# Interface chemistry of a minibinder against a hemerythrin-like protein

A helical surface that mixes glutamates and histidines with aromatic rings poses a chemical problem: a binder must cover the rings without stranding polar groups away from water. The hemerythrin-like domain-containing protein from Nitrosomonadales presented such a site to an 83-residue minibinder. All structures and outcomes here were model predictions, and experiments might show otherwise.

Target sequence: MIEYFAGGMMELEWSEQLSVGNETIDSEHRNVLKVINEVESAIRAKDSSNLPRLLEQLEDCVGVHFADEEQIAQAIGFDFTHNKLEHQYVQNELRHMREELVAGNGSWSESAALHYSYFLSEWMIEHILQEDMLMKPALQTYPYDFKPG

Starting binder: MIKFPPRIFSEEELEEIREAIKRFLGDAVPADRLEDLFAFAALRDERGAKKFARDFGLLVFPYVDELTEEQLEELKRLFERKN

Folding the sequences together gives this model.
């Protein structure tokens, strides 16, 4: 029996429990969640007119976020090995999303849309709760507005 | 979504999984998606095992109609096996 999960089910909302203790990272997480919610909504609505722009926004803000996160991790001495692999995986998936959307003239197949919707919803929560939250103990020894350099 | 339990695989076991994907799906899965996925498993720690299992389920789901029940069960058994 194949067990599966219906995609596009959630509206992701930021709460203080998601804070990792750094102003830049928290701010970027809030923005990424907002854009993910907009992309998820566009996928569910099959909004081919807005989806390319929203996906470009997501790819851009995720790229900025990953770069800032790596700089902060380096400055506080956090072992970023797993995070770097995750970042590469996520960036490649976002590139696949964009390239396949272009190849499909503004739409994906139903199976691809479902795959990408599951990726977005599960990845972001896992990223915050499992990966970035691991930096919180180290970040708490720094001011909330700590910035490298 | 198809869920697999996390576990740490040997190099031999990872090659077995890779060969199964090639047999079942051929070239349908992009090569860089497979390499990114298997890089998590190659770390051979609990964090990597969790990522591999989660992302492997994401990888397989779009192709579920192309897999026989026997093939899917073979993949599940590889993840559920103990030493």
């Amino acid at each position: 029996m194949i067990e599966y999960f219906a995609g596009g089910m959630m509206e992701l909302e930021w709460s203080e429990q998601l804070s990792v203790g750094n102003e830049t990272i928290d701010s970027e997480h809030r923005n990424v969640l907002k854009v993910i919610n907009e992309v998820e909504s566009a996928i569910r609505a099959k909004d081919s007119s807005n989806l390319p722009r929203l996906l470009e926004q997501l790819e851009d803000c995720v790229g900025v976020h990953f770069a800032d996160e790596e700089q902060i991790a380096q400055a506080i001495g956090f072992d970023f090995t797993h995070n770097k692999l995750e970042h590469q995986y996520v960036q490649n998936e976002l590139r696949h999303m964009r390239e396949e959307l272009v190849a499909g003239n503004g739409s994906w197949s139903e199976s691809a849309a479902l795959h990408y919707s599951y990726f977005l919803s599960e990845w972001m929560i896992e990223h915050i709760l499992q990966e970035d939250m691991l930096m919180k103990p180290a970040l708490q020894t720094y001011p909330y507005d700590f910035k490298p350099g | 979504m198809i869920k697999f339990p996390p576990r740490i695989f040997s190099e031999e076991e990872l090659e077995e999984i890779r060969e199964a994907i090639k047999r079942f799906l051929g070239d349908a899965v992009p090569a860089d998606r497979l390499e990114d996925l298997f890089a998590f498993a190659a770390l051979r720690d609990e964090r990597g095992a969790k990522k591999f299992a989660r992302d492997f389920g994401l990888l397989v789901f779009p192709y579920v109609d192309e897999l026989t029940e026997e093939q899917l069960e073979e993949l599940k058994r590889l993840f559920e096996r103990k030493n």

In the text, residues numbered 81 or higher belong to the target, and lower numbers to the binder.

## The His82 patch and the amino terminus

Our calculations indicated that Met1 to Glu with Asp45 to Tyr strongly disfavored complex formation. Asp45, in a loop, had hydrogen-bonded to target His82, while Met1 only grazed the surface. The candidate could not be placed reliably, leaving the cause unresolved, and the starting design was retained.

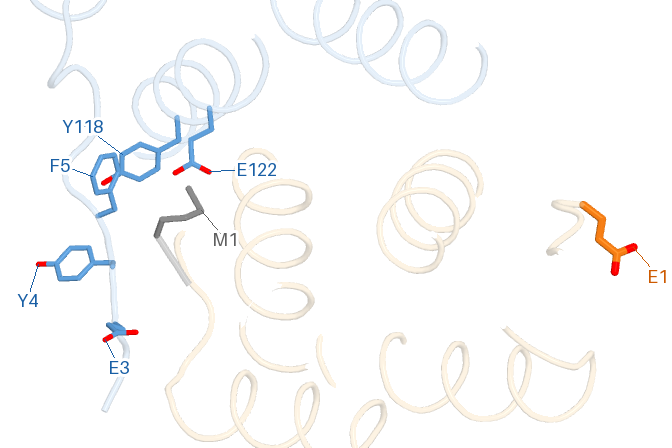
Met1 to Glu, overlaid on the earlier pose near target Tyr4, Phe5 and Tyr118, with the old side chain gray, the new orange and target residues blue. Here and below, any dashes link polar atoms that lie close in one sampled model; only those that persist from model to model count as bonds in the text.

Next, Leu43 to Asn, Val64 to Phe and Leu72 to Ile were examined, and predicted binding was greatly diminished. Leu43, on helix 2, had rested against His82 and Leu85; asparagine hydrogen-bonded to His82 but left Leu85. Lost hydrophobic cover was a plausible cause, although the other edits, outside the interface, might have disturbed the fold.

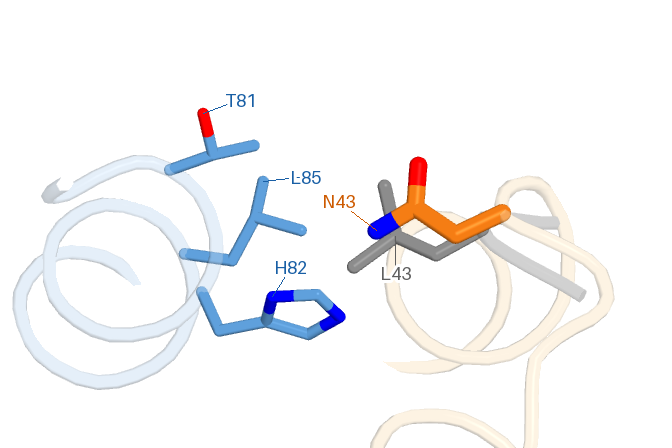
Leu43 to Asn beside target Thr81, His82 and Leu85.

Put simply, Lys3 to Arg, Leu43 to Met and Phe61 to Glu were predicted to make the binder stick more tightly. The flexible methionine kept leucine's contacts and reached Thr81, while Arg3 formed a new salt bridge to Glu122. On helix 3, Glu61 retained Tyr118 but gave up Leu114. No edit could be credited alone, and all were carried forward.

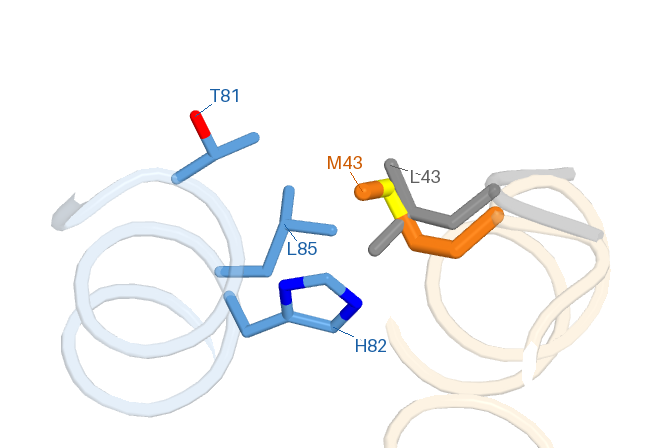
Leu43 to Met beside target Thr81, His82 and Leu85.

## The aromatic center and its polar flanks

Computed against the best design so far, Arg33 to Gln, Lys51 to Arg and Leu58 to Glu were strongly negative for binding. No dependable complex emerged. Arg33 had paired with Glu93, Lys51 with a cluster of glutamates, and Leu58 had lain against Tyr118, Phe119 and Glu122. A carboxylate in that aromatic, acidic setting was one likely liability.

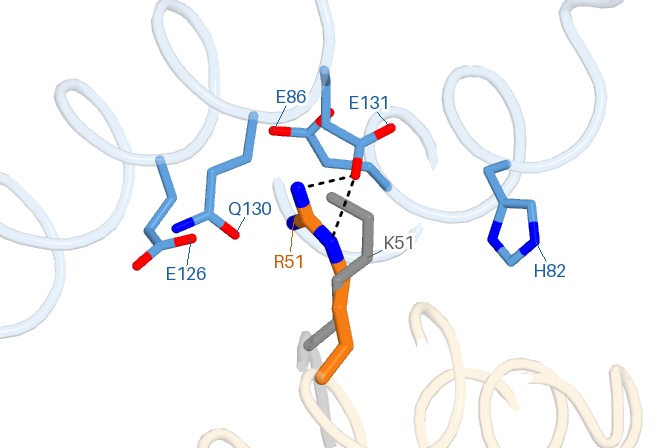
Lys51 to Arg among target Glu86, Glu126 and Glu131.

When Asp55 to Gly was introduced into helix 3, modelled binding improved, and the edit was kept. Aspartate had hydrogen-bonded to Tyr89 but sat near the like-charged Glu86. Glycine made little contact itself, yet Leu37 now met Tyr89, and Phe40 and Lys51 reached Trp123. Removing the side chain probably relieved repulsion and let its neighbors settle closer.

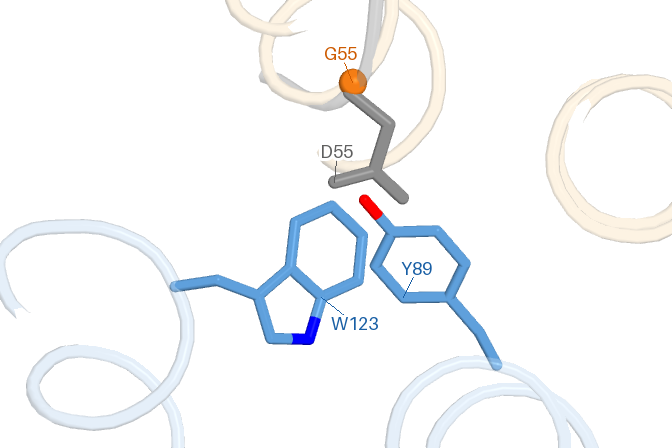
Asp55 to Gly near target Tyr89 and Trp123.

Calculations indicated that Asp32 to Lys, on helix 2, disfavored association. Aspartate had formed a salt bridge with Arg95 and a hydrogen bond with His96; lysine merely leaned on His96. Arg33 also switched from Glu93 to Glu100. The charge reversal apparently suited the surroundings of Arg95 poorly.

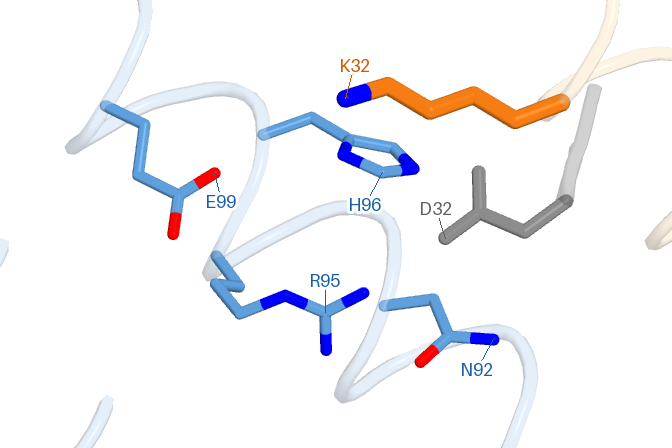
Asp32 to Lys near target Arg95 and His96.

Asp45 to Phe was then examined alone, and predicted binding fell sharply. The model found no convincing bound arrangement. A phenyl ring could not reproduce the hydrogen bond to His82, suggesting that this loop depended on its carboxylate.

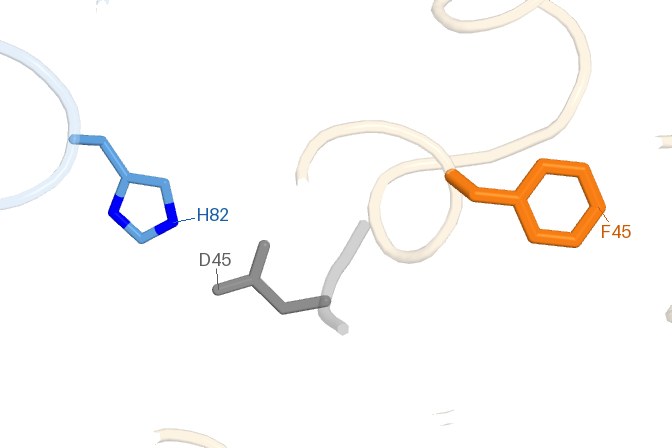
Asp45 to Phe, overlaid on the earlier pose beside target His82.

## Helix 3 and the target's glutamates

In plain terms, Arg54 to Lys with Pro62 to Arg was expected to tighten binding, and both were adopted. Lys54 preserved the salt bridges to Glu122 and Glu126. Proline had simply touched Ser111 and His115, whereas Arg62 hydrogen-bonded to Ser111, lay against Ala112 and His115, and paired with Glu100. This candidate alone could not apportion the gain.

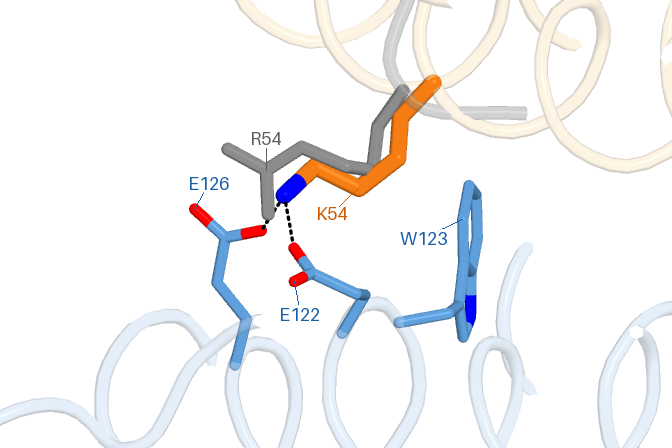
Arg54 to Lys beside target Glu122, Trp123 and Glu126.

Against this new best design, the computed outcome of Arg3 to Leu with Arg62 to His was about flat, and neither was kept. Their salt bridges to Glu122 and Glu100 disappeared, but His62 hydrogen-bonded to Ser111 and His115 and touched Tyr116, while Arg33 took over Glu100. These contacts may have compensated.

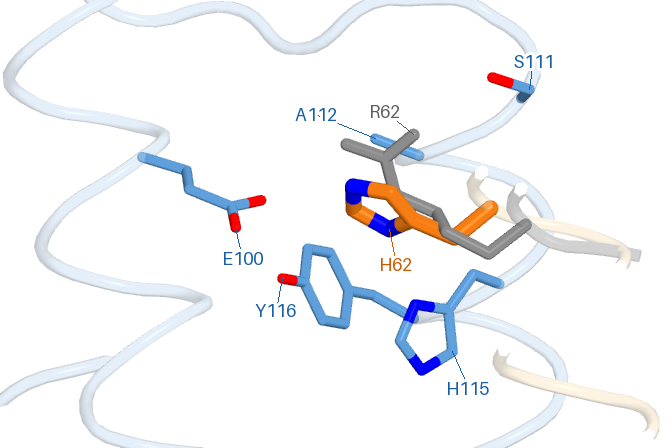
Arg62 to His among target Glu100, Ser111, His115 and Tyr116.

When Lys54 to Arg was introduced, predicted binding was essentially unchanged, so lysine stayed. Arginine paired with Glu126 but no longer with Glu122. Since this reversal made little difference, the earlier gain was attributable mainly to Arg62.

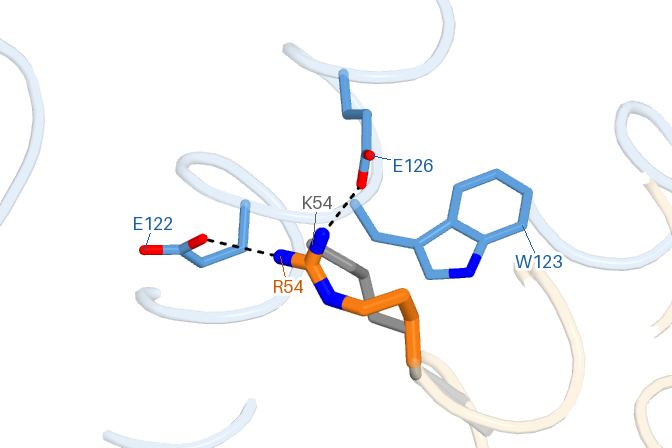
Lys54 to Arg beside target Glu122, Trp123 and Glu126.

Our calculations showed that Arg47 to His, Lys54 to Arg and Glu61 to Tyr disfavored the complex. Histidine replaced arginine's salt bridges to Glu86 and Glu131 with hydrogen bonds, and position 61 moved from Tyr118 to Leu114 and His115. Arg54 had been neutral alone, so lost charge at 47 was a reasonable explanation, though Tyr61 could not be excluded.

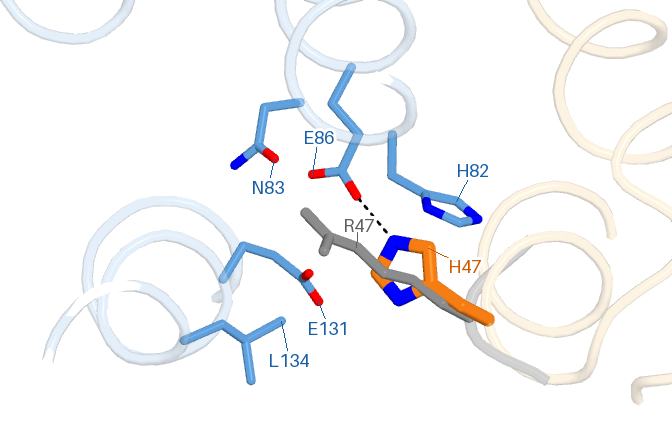
Arg47 to His near target His82, Glu86 and Glu131.

## The surface around Tyr89 and Trp123

Asp32 to Tyr, Lys54 to Ile and Gly55 to Ile were examined together, and modelled binding was much diminished. The edited positions surrendered salt bridges to Arg95, Glu122 and Glu126, although Tyr32 hydrogen-bonded to Glu93 and His96. Ile55 met Tyr89, while Leu37 lost that ring and Phe40 lost Trp123, suggesting crowding as well as lost charge pairing.

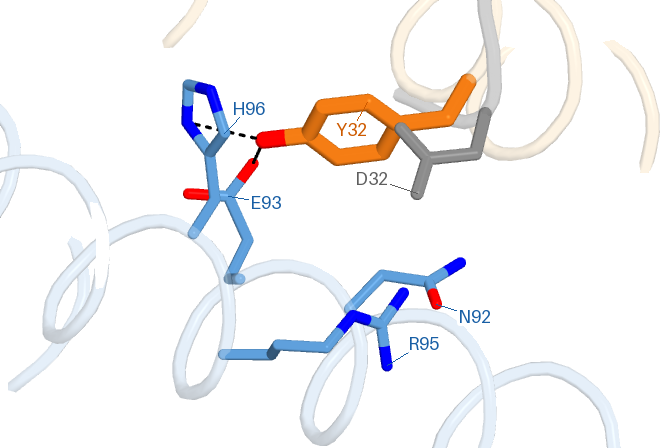
Asp32 to Tyr near target Glu93, Arg95 and His96.

Simply stated, Asp36 to Asn, Phe40 to Leu and Leu58 to Val left the binder predicted to stick about as before, and were not adopted. Leu40 reached the same partners as phenylalanine, and Val58 stayed against Tyr118 and Phe119. Asn36 lost the hydrogen bonds to Gln88 and Asn92 but remained on Tyr89. Smaller hydrophobic side chains thus seemed adequate in this combination.

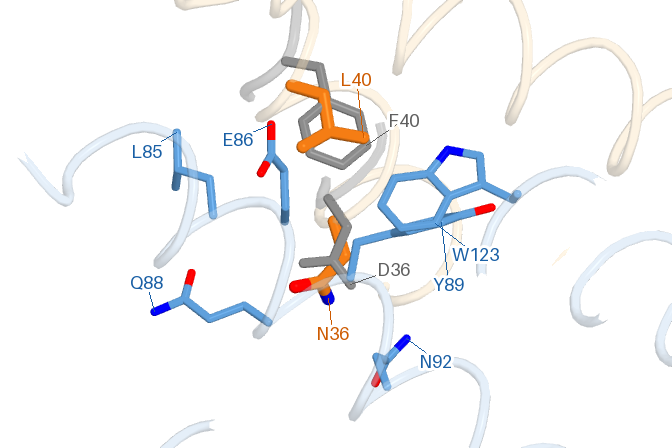
Phe40 to Leu and Asp36 to Asn near target Leu85, Tyr89, Asn92 and Trp123.

Computed against the best design so far, Asp32 to Ser, Asp45 to Phe and Gly55 to Trp were heavily negative for binding. Trp55 contacted Tyr89 and Trp123, but Ser32 lost Arg95 and Phe45 left His82. Because Phe45 had been damaging alone, the tryptophan's own effect remained uncertain.

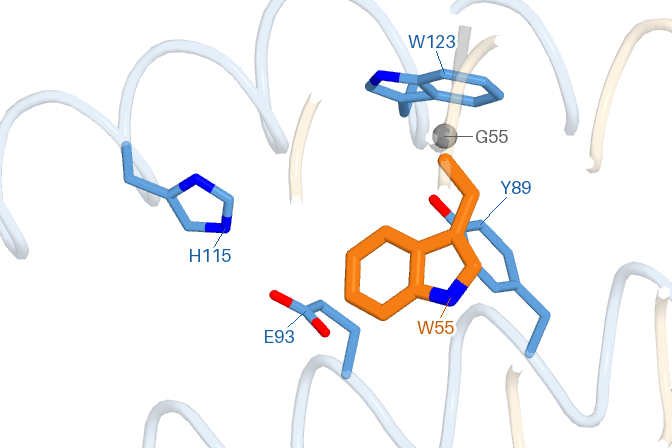
Gly55 to Trp beside target Tyr89 and Trp123.

When Gly55 to Glu was introduced alone, predicted binding weakened. Glutamate gained a hydrogen bond to Tyr89, but Phe40 parted from Trp123 and Arg3 from Glu122. As with the original aspartate, the bond apparently did not repay the added bulk and negative charge.

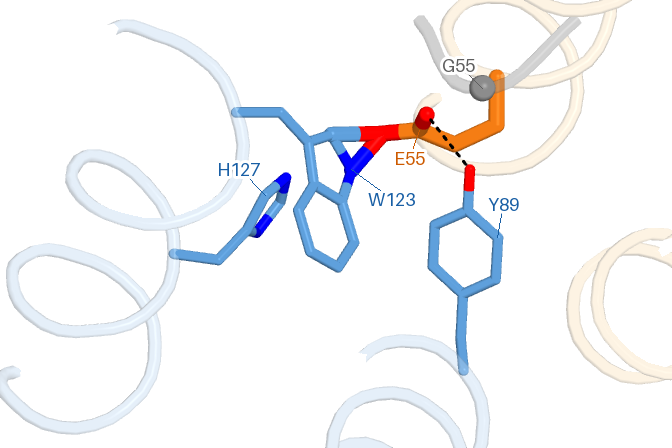
Gly55 to Glu near target Tyr89, Trp123 and His127.

## Helix 2 and the adjoining loop

The calculations indicated that Met43 to Ile with Asp45 to Leu strongly disfavored binding. Both original residues had contacted His82, and this candidate had no trustworthy placement. Removing the carboxylate was a likely cause, though the branched isoleucine may have contributed.

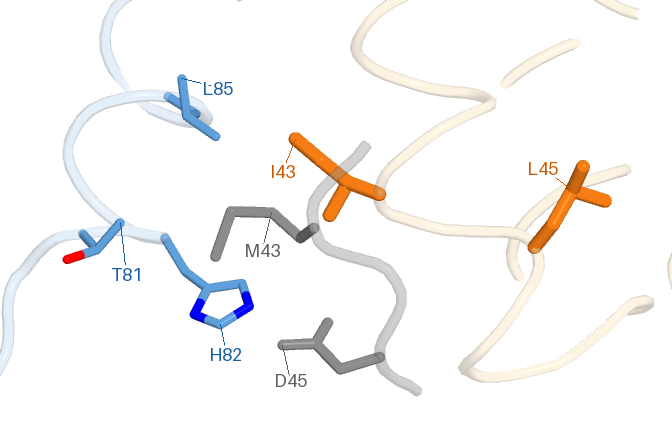
Met43 to Ile and Asp45 to Leu, overlaid on the earlier pose near target Thr81, His82 and Leu85.

Arg33 to Pro, Leu37 to Phe and Asp45 to Ser were also examined, and expected binding dropped steeply. Phe37 stayed on Tyr89, but Pro33 lost arginine's links to Glu93 and Tyr116 and may have strained helix 2. Serine, although polar, did not hold His82, and nearby Arg47 lost its salt bridge to Glu86. These effects could not be separated.

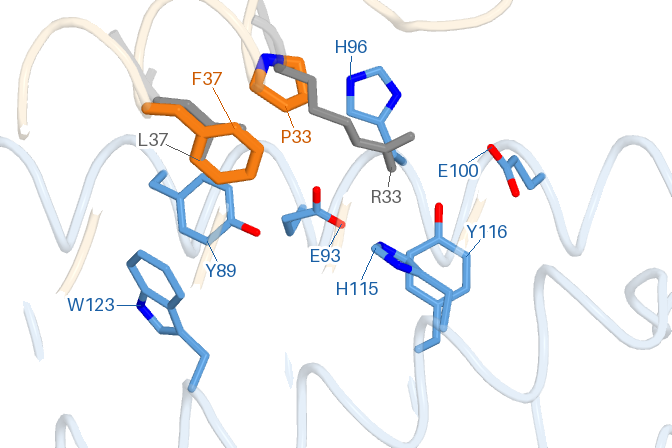
Arg33 to Pro and Leu37 to Phe near target Tyr89, Glu93, His96 and Tyr116.

## The interface as a whole

The best design overall carried Lys3 to Arg, Leu43 to Met, Arg54 to Lys, Asp55 to Gly, Phe61 to Glu and Pro62 to Arg. It was predicted to bind far better than the start, with a confidently modelled interface.

Final binder: MIRFPPRIFSEEELEEIREAIKRFLGDAVPADRLEDLFAFAAMRDERGAKKFAKGFGLLVERYVDELTEEQLEELKRLFERKN

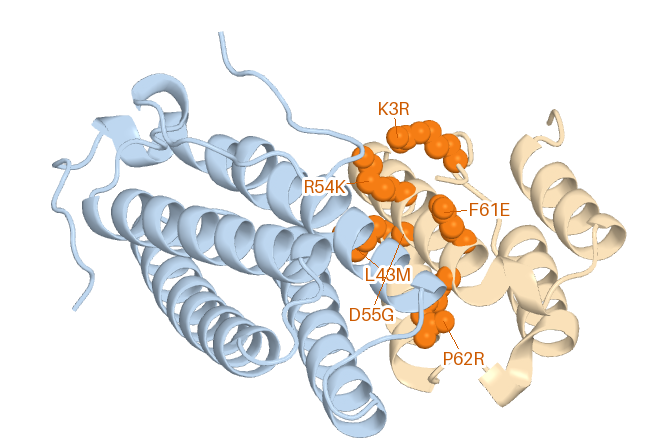
The final complex, with the target pale blue, the binder pale orange and side chains that differ from the start as orange spheres.

The predictions favored a hydrophobic center, with binder positions 37, 40, 43 and 58 covering target Leu85, Tyr89, Tyr118, Phe119 and Trp123, and glycine at 55 leaving room. Around it they favored Asp45 at His82, Asp32 at Arg95, and positive side chains at 33, 47, 51 and 54 facing the glutamates, although those positive charges were removed only in combined edits. Lysine and arginine served about equally at 54. At 62, arginine was preferred to proline near Ser111 and His115, and histidine appeared tolerable.

The predictions argued most consistently against replacing Asp45, since every candidate that did so fared far worse. They also discouraged lysine at 32 and an acid at 55 and, less certainly, bulky residues at 55 or polar replacements at 43 and 58.